Biochemist: One residue stands out at this site, a phenylalanine on a helix, the only aromatic among the target's side chains there. The target is a cAMP phosphodiesterase from Synechococcales, or possibly one domain of it, and the binder is a nanobody.

The target sequence is: MRWFGWVVAAPMALGLSSAVQAQQAQKEPATDQQLFLYQGMGANVTCNLVLQGVPFTKAFPAAVNMVSGAIAFGHDSTIIQSGKPVKLDPQQLQNGAAIGIAGSVSNSCGKEFKGADKTEIDKLTAQIKQSIQAAPKP

The starting nanobody is: QVQLVESGGGLVQPGGSLRLSCVDSRSNLHLYLKNWYRQAPGKERELVAALFQDGGKDYADSVKGRFTISRDNAKNTVYLQMRDLKPEDTAVYYCNLMDAFLLESGPWGQGTQVTVSS

In silico complex, binder last:
């Protein structure tokens, strides 16, 4: 009897573990359907909170952070654009989530907003309009 | 190959109506800002109407009350309904889809000519 320690099949176990860990760490880009779902969830949460008395200025940023976080955490901040994965920075995530939620809210429950909530959604959509007009023209 | 195809332009008298269409081979218009622009000869291209991903609409002051933007997601089509057309509406009209995360315009189509002659 003698020697058994160093022959441990560590290389085979490490190889399999590395491949599985790499696959599990590699997150898929967000699909169009997932992005649409996240946007709808953000708008729904915003609407329900405001209708229950939470100010739009509190509900909307929370929903934006929720959608941004879903993309960042679930998809490594990556979306598909023109068939290619594109990794977004934090500001791009916030902007896209905000624009999507604001558009959906303004076309739905936002029509019923009053007082400060109406003022804030109107201000937000005006700011978004300015960003669209300021984007590089063809 | 991805293409925007605008259509529905033509020659019309002042006060007339036209409906422009824009078909994009990409699916899921819900994810894009949908914009109509126009460019008259010798002038810069200007934003005429915008449709947010799933909601709000906005218009240039010069066309408010006369133009309406809309979409049909099942057909991947964006529309611009133009009413009470005026000679100053004469231009090539372009639709363009903009990704809200990147705020970058996608590829441009050839446009569709609208001519309002008096």
């Amino acid at each position: 009897m003698r020697w058994f320690g160093w022959v441990v099949a560590a290389p085979m176990a490490l190889g399999l573990s590395s491949a599985v860990q790499a696959q599990q760490a590699q997150k898929e880009p967000a699909t169009d359907q997932q992005l649409f779902l996240y946007q709808g969830m953000g708008a729904n949460v915003t609407c329900n909170l405001v209708l229950q008395g939470v100010p739009f200025t509190k509900a909307f940023p929370a929903a934006v952070n929720m959608v941004s976080g879903a993309i960042a955490f679930g998809h490594d901040s990556t979306i598909i654009q023109s068939g290619k994965p594109v990794k977004l920075d934090p500001q791009q995530l916030q902007n896209g989530a905000a624009i999507g939620i604001a558009g959906s809210v303004s076309n739905s429950c936002g029509k019923e907003f009053k007082g400060a909530d109406k003022t804030e959604i109107d201000k937000l959509t005006a700011q978004i309009k300015q960003s669209i007009q300021a984007a590089p023209k063809p | 190959q991805v293409q925007l195809v605008e259509s529905g332009g033509g020659l019309v008298q002042p006060g007339g109506s036209l409906r422009l269409s824009c078909v994009d081979s990409r699916s899921n218009l819900h994810l894009y800002l949908k914009n109509w622009y126009r460019q008259a000869p010798g002038k810069e291209r200007e934003l005429v109407a915008a449709l947010f991903q799933d909601g709000g609409k906005d218009y240039a002051d010069s066309v408010k009350g006369r133009f309406t933007i809309s979409r049909d997601n099942a057909k991947n089509t964006v529309y611009l309904q133009m009413r009470d057309l005026k000679p100053e509406d004469t231009a090539v009209y372009y639709c363009n889809l903009m990704d809200a995360f990147l705020l970058e315009s996608g590829p441009w189509g050839q446009g569709t000519q609208v001519t309002v002659s008096s």

Structural biologist: That phenylalanine is the target's F36, numbering sequentially along each chain rather than by an antibody scheme. Every complex here is a model, and every binding outcome is a prediction drawn from it. Each variant builds on the best design so far, the incumbent, and is compared with it.

Biochemist: What does L to F at position 33 of the binder's CDR1 do?

Structural biologist: Predicted binding is about the same, so the starting design stays. Both side chains rest against the target's I99 and I132, and the larger ring finds no new partner.

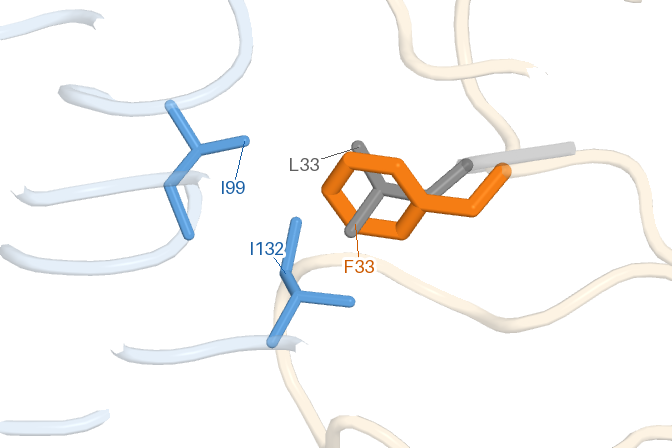
L to F at position 33 beside target I99 and I132, with the old side chain gray, the new one orange and target residues blue. Only one of the repeated predictions is pictured each time, with dashes for its possible hydrogen bonds; a bond that most other predictions lack is treated as absent in the text.

Biochemist: How about L to S at position 31 in CDR1, with A to P at position 100 in CDR3?

Structural biologist: This variant is predicted to bind more tightly and becomes the incumbent. Binder L31 lies against target D32, L35 and F36, whereas serine hydrogen-bonds to D32 through both backbone and side chain. Binder H30 adds a backbone bond to that aspartate too. Proline keeps alanine's contact with target I99 and may stiffen the loop, but neither substitution can be credited alone.

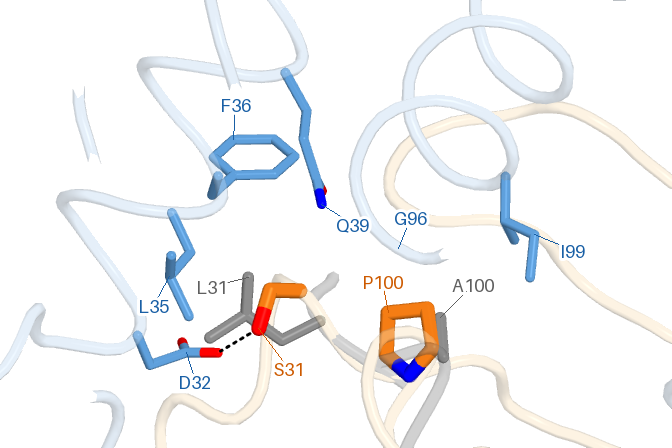
L to S at position 31 and A to P at position 100, with target D32, L35, F36, Q39, G96 and I99.

Biochemist: And Q to L at position 53 in CDR2, with E to D at position 104 in CDR3?

Structural biologist: The pair is predicted to bind more weakly. Binder Q53 touches target F36 and hydrogen-bonds to Q39; leucine cannot form that bond and only grazes target G100. The shorter acid loses a faint contact with target Q81, and CDR1's backbone bonds to target D32 disappear. The lost polar contacts are a plausible cause.

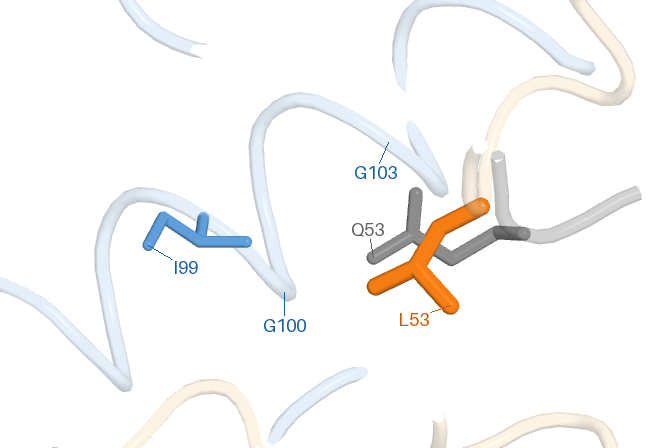
Q to L at position 53, the old binder laid onto the new pose, with target I99, G100 and G103.

Biochemist: What comes of D to T at position 99 in CDR3?

Structural biologist: Weaker binding is predicted. Either residue merely brushes target I79 and Q81, so local contacts don't explain it. Binder H30 and S31 lose their backbone bonds to target D32, and Y59 its bond to target K129, suggesting an indirect effect on how the nanobody sits.

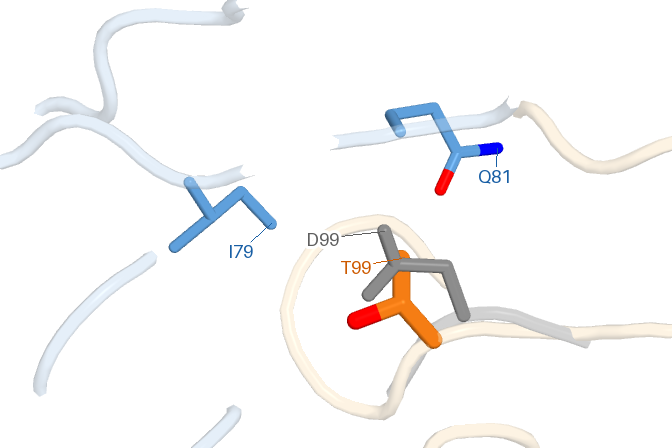
D to T at position 99, with target I79 and Q81.

Biochemist: And D to N at position 99?

Structural biologist: That leaves predicted binding essentially unchanged, and the incumbent stays. Asparagine turns the faint contact with target Q81 into a hydrogen bond, to no evident benefit. Aspartate's charge appears dispensable.

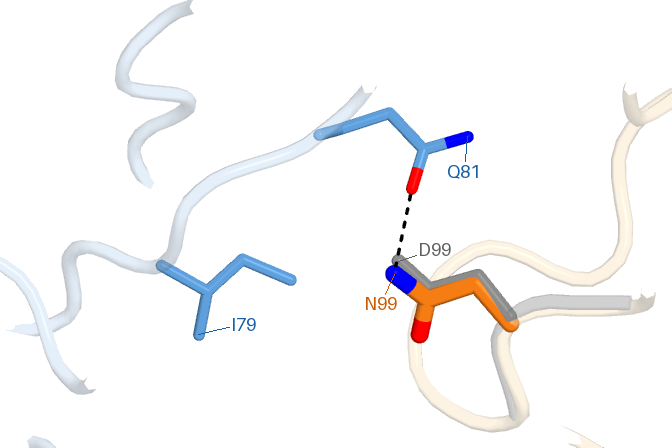
D to N at position 99, with target I79 and Q81.

Biochemist: What about H to Y at position 30 in CDR1?

Structural biologist: It is predicted to bind about as tightly as the incumbent. Tyrosine keeps the backbone bond to target D32 and the contact with F36, so either ring seems to serve. Also reaching target Q33 earns nothing clear.

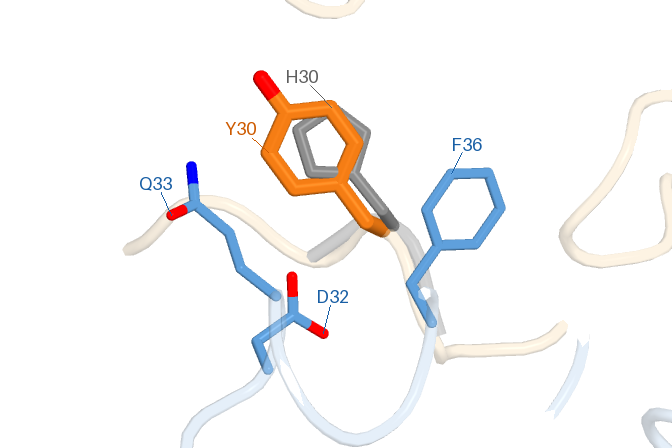
H to Y at position 30, with target D32, Q33 and F36.

Biochemist: How does G to N at position 56 in CDR2 fare?

Structural biologist: The variant is predicted to bind more weakly. Glycine skims target G103 and N107, while asparagine hydrogen-bonds to the G103 backbone and leans on N107. Those gains don't account for the result; perhaps the loop needs a backbone shape that glycine adopts more easily.

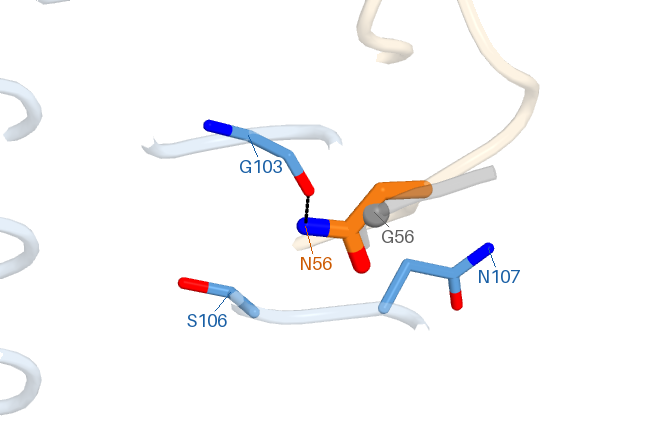
G to N at position 56, with target G103, S106 and N107.

Biochemist: Take F to M at position 52 in CDR2, with F to S at position 101 in CDR3.

Structural biologist: Predicted binding is far weaker, and the model finds no reliable placement. In the incumbent, binder F52 meets target G103, I128 and I132, while F101 fills a hydrophobic pocket of target L35, I71, I79, L88, L93 and G96. Small, polar serine would suit that pocket poorly, though this variant cannot separate the substitutions.

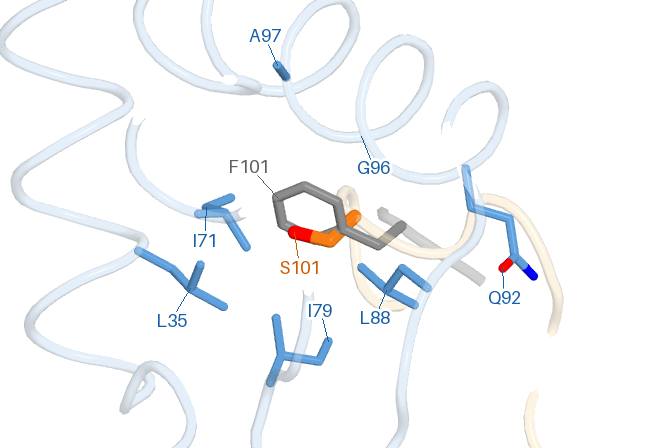
F to S at position 101, with target L35, I71, I79, L88, Q92, G96 and A97.

Biochemist: What happens with L to T at position 33?

Structural biologist: It is predicted to bind more weakly. Threonine keeps target I132 but loses I99, the nanobody shifts, and CDR1's hydrogen bonds from positions 30 and 31 to target D32 go. Since phenylalanine is tolerated, threonine is probably too small or polar for this greasy surface.

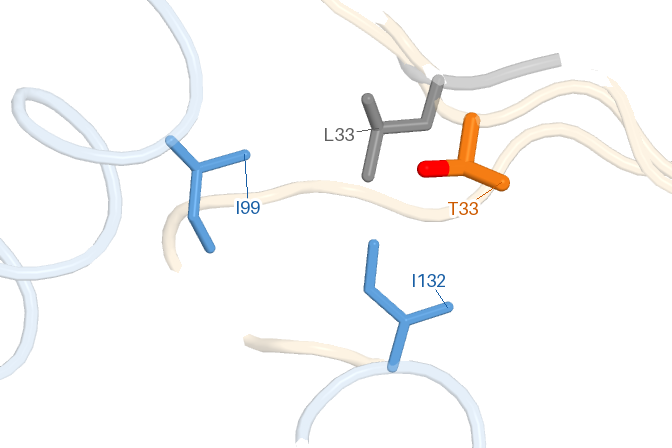
L to T at position 33, with target I99 and I132.

Biochemist: And F to L at position 101 by itself?

Structural biologist: This is predicted to bind much more weakly, with no trustworthy pose from which to read new contacts. Leucine is hydrophobic too, so the pocket apparently needs the size or flat shape of the ring.

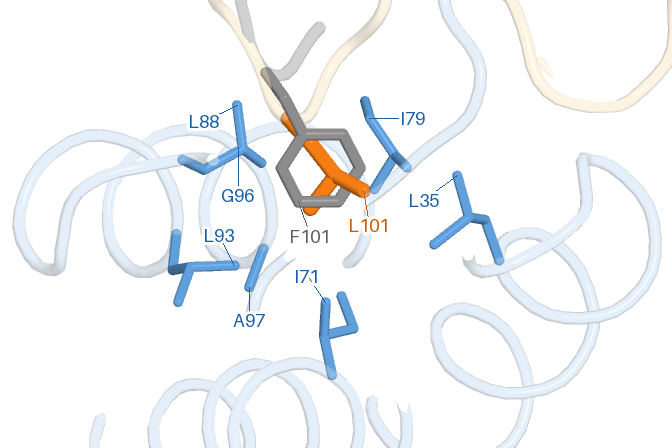
F to L at position 101, with target L35, I71, I79, L88, L93, G96 and A97.

Biochemist: What of G to T at position 106 in CDR3?

Structural biologist: Predicted binding hardly moves. Glycine has no stable partner and threonine just grazes target P138, so the position looks peripheral. The incumbent stays.

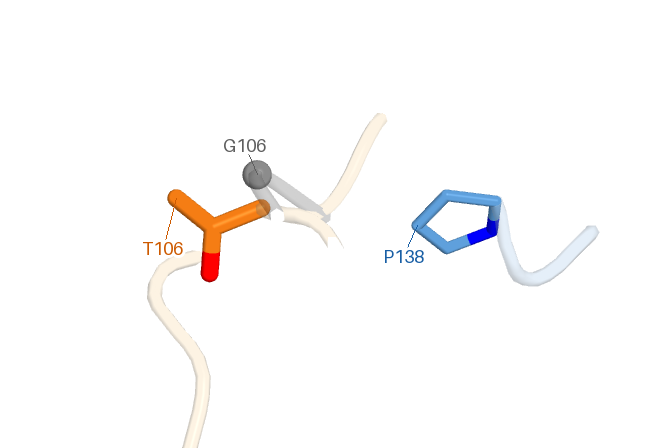
G to T at position 106, with target P138.

Biochemist: And F to V at position 52?

Structural biologist: This variant is predicted to bind far more tightly and takes over as incumbent. Valine gives up the ring's contacts with target I128 and I132, keeps G103 and gains I99. Binder S31 now touches target F36, and Q53 hydrogen-bonds to the F36 backbone. Glycine leaves the target helix flat at G103, so a compact side chain plausibly lets both loops settle closer.

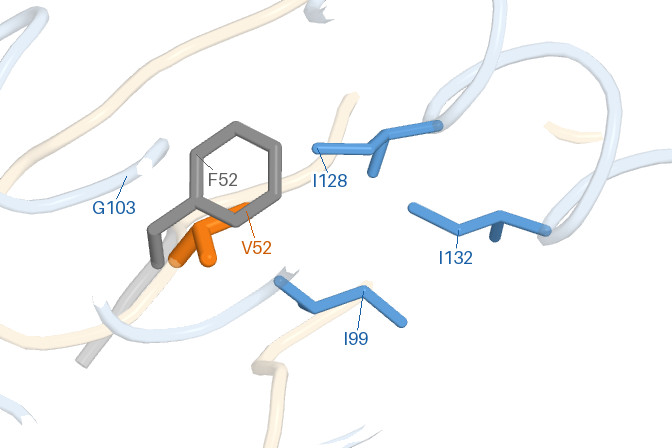
F to V at position 52, with target I99, G103, I128 and I132.

Biochemist: What follows from D to I at position 58 in CDR2?

Structural biologist: Tighter binding is predicted, making this the new incumbent. Aspartate touches only target K129, its salt-bridge partner in the starting design. Isoleucine spreads across target T125, I128 and K129. Covering that helix face, including the lysine's hydrocarbon stem, seems worth more than the charge.

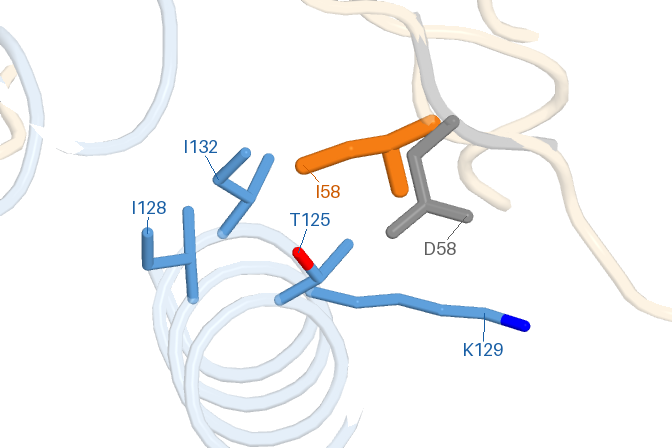
D to I at position 58, with target T125, I128, K129 and I132.

Biochemist: How about A to V at position 50 in CDR2, with F to L at position 101?

Structural biologist: Together they are predicted to bind far more weakly. Valine firms up alanine's slight contact with target I132. Leucine sits in the pocket but no longer reaches target I71 or L93, and CDR1 loses its backbone bonds to target D32. Given its earlier result alone, leucine is the likely cause.

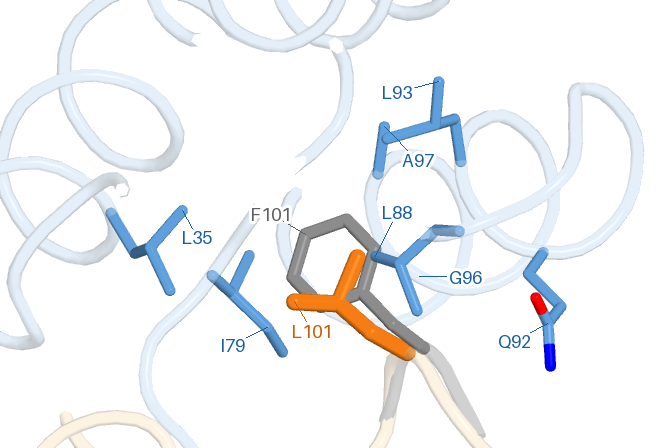
F to L at position 101, with target L35, I79, L88, Q92, L93, G96 and A97.

Biochemist: And G to D at position 55 in CDR2?

Structural biologist: The prediction is for much the same binding, so the incumbent holds. Where glycine skims target G103 and N107, aspartate makes a backbone bond to N107. Binder G56 meanwhile loses its backbone bond to target G103, which may cancel the gain.

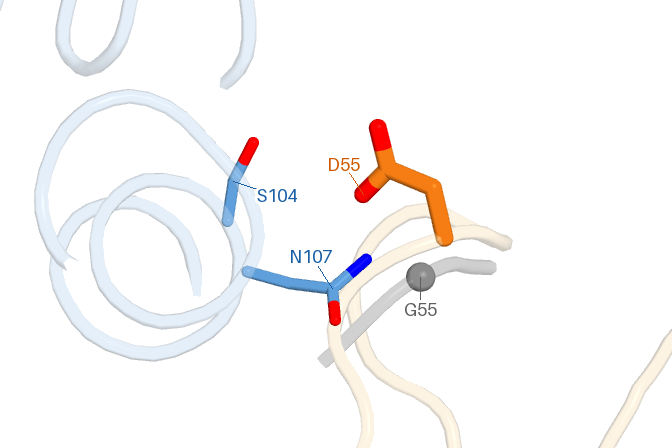
G to D at position 55, with target S104 and N107.

Biochemist: What about Y to R at position 32 in CDR1, with E to S at position 104?

Structural biologist: They are predicted to bind about equally to the incumbent. Arginine, like tyrosine, only brushes target D32, I80 and Q81, forming no salt bridge. Serine replaces a faint contact with a hydrogen bond to target Q81, again without clear reward.

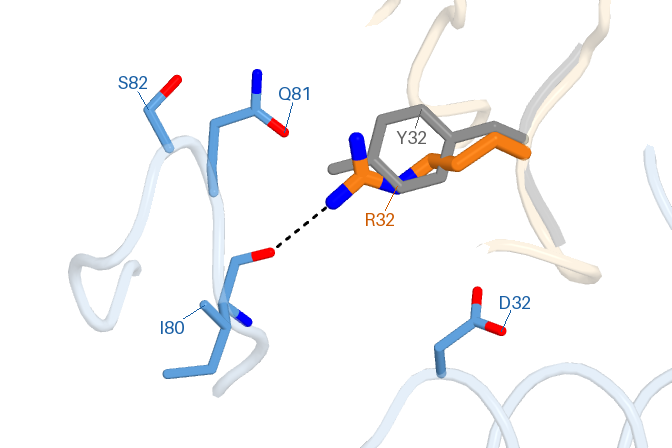
Y to R at position 32, with target D32, I80, Q81 and S82.

Biochemist: And S to Q at position 31, with P to Y at position 100?

Structural biologist: That combination is predicted to bind more weakly. Glutamine keeps the backbone bond to target D32 and reaches the I80 backbone, but loses serine's side-chain bond and its contact with F36. Tyrosine extends beyond target I99 to G96 and G100 and hydrogen-bonds to Q39, while binder L33 loses target I99. Added bulk may disturb the fit, though either substitution could be responsible.

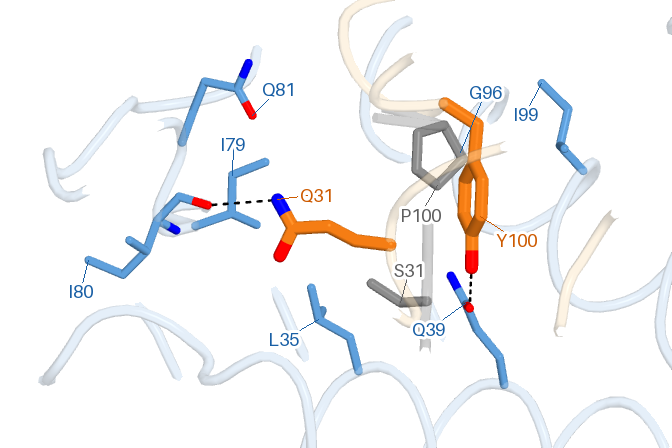
S to Q at position 31 and P to Y at position 100, with target L35, Q39, I79, I80, Q81, G96 and I99.

Biochemist: What about L to I at position 33, with D to A at position 99?

Structural biologist: No real change in binding is predicted. Isoleucine keeps target I132 and loses I99, as threonine does, so hydrophobic character may matter more than that particular contact. Alanine only grazes target Q81, much like aspartate.

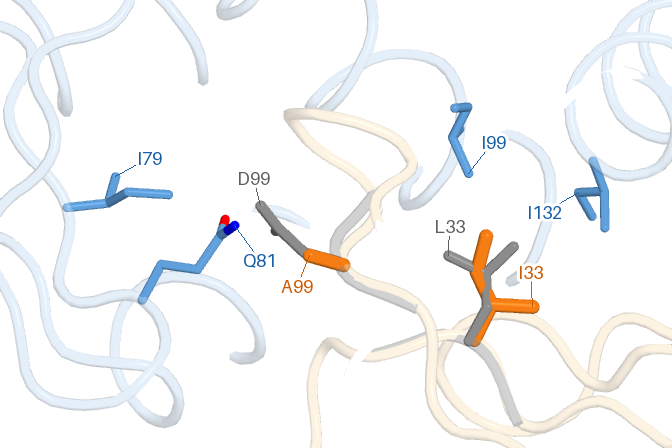
L to I at position 33 and D to A at position 99, with target I79, Q81, I99 and I132.

Biochemist: Which design comes out best overall?

Structural biologist: The one carrying S31, V52, I58 and P100. It is predicted to bind far more tightly than the starting nanobody, and its interface is modelled with confidence.

Its sequence is: QVQLVESGGGLVQPGGSLRLSCVDSRSNLHSYLKNWYRQAPGKERELVAALVQDGGKIYADSVKGRFTISRDNAKNTVYLQMRDLKPEDTAVYYCNLMDPFLLESGPWGQGTQVTVSS

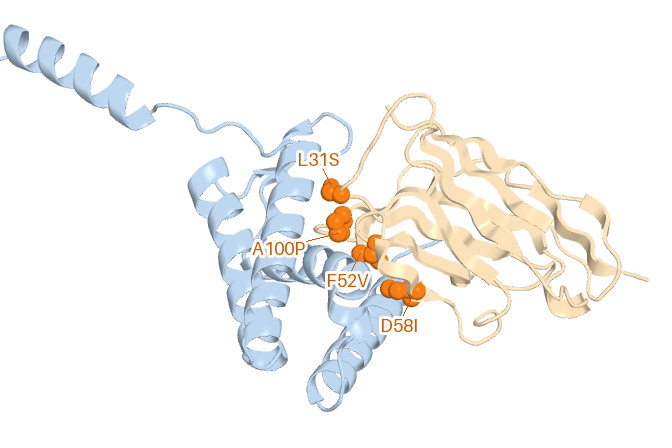
The final complex, target pale blue and binder pale orange, with side chains that differ from the start as orange spheres.

Biochemist: So what does this target want from a binder?

Structural biologist: The predictions favor an aromatic anchor, binder F101, in the pocket lined by target L35, I71, I79, L88 and L93. Around it they favor compact valine at binder position 52 against target I99 and G103, isoleucine at 58 along target T125, I128 and K129, and a sizeable hydrophobic residue at 33 against target I132.

On the polar side, they favor hydrogen bonds from binder positions 30 and 31 to target D32, and binder Q53 beside target F36 and Q39. S31 and P100 are supported as a pair.

They argue against shrinking the binder's F101, enlarging S31 and P100 together, or placing threonine at 33 or 99 or asparagine at 56. Extra hydrogen bonds at the rim, such as those to target Q81, bring no clear predicted gain.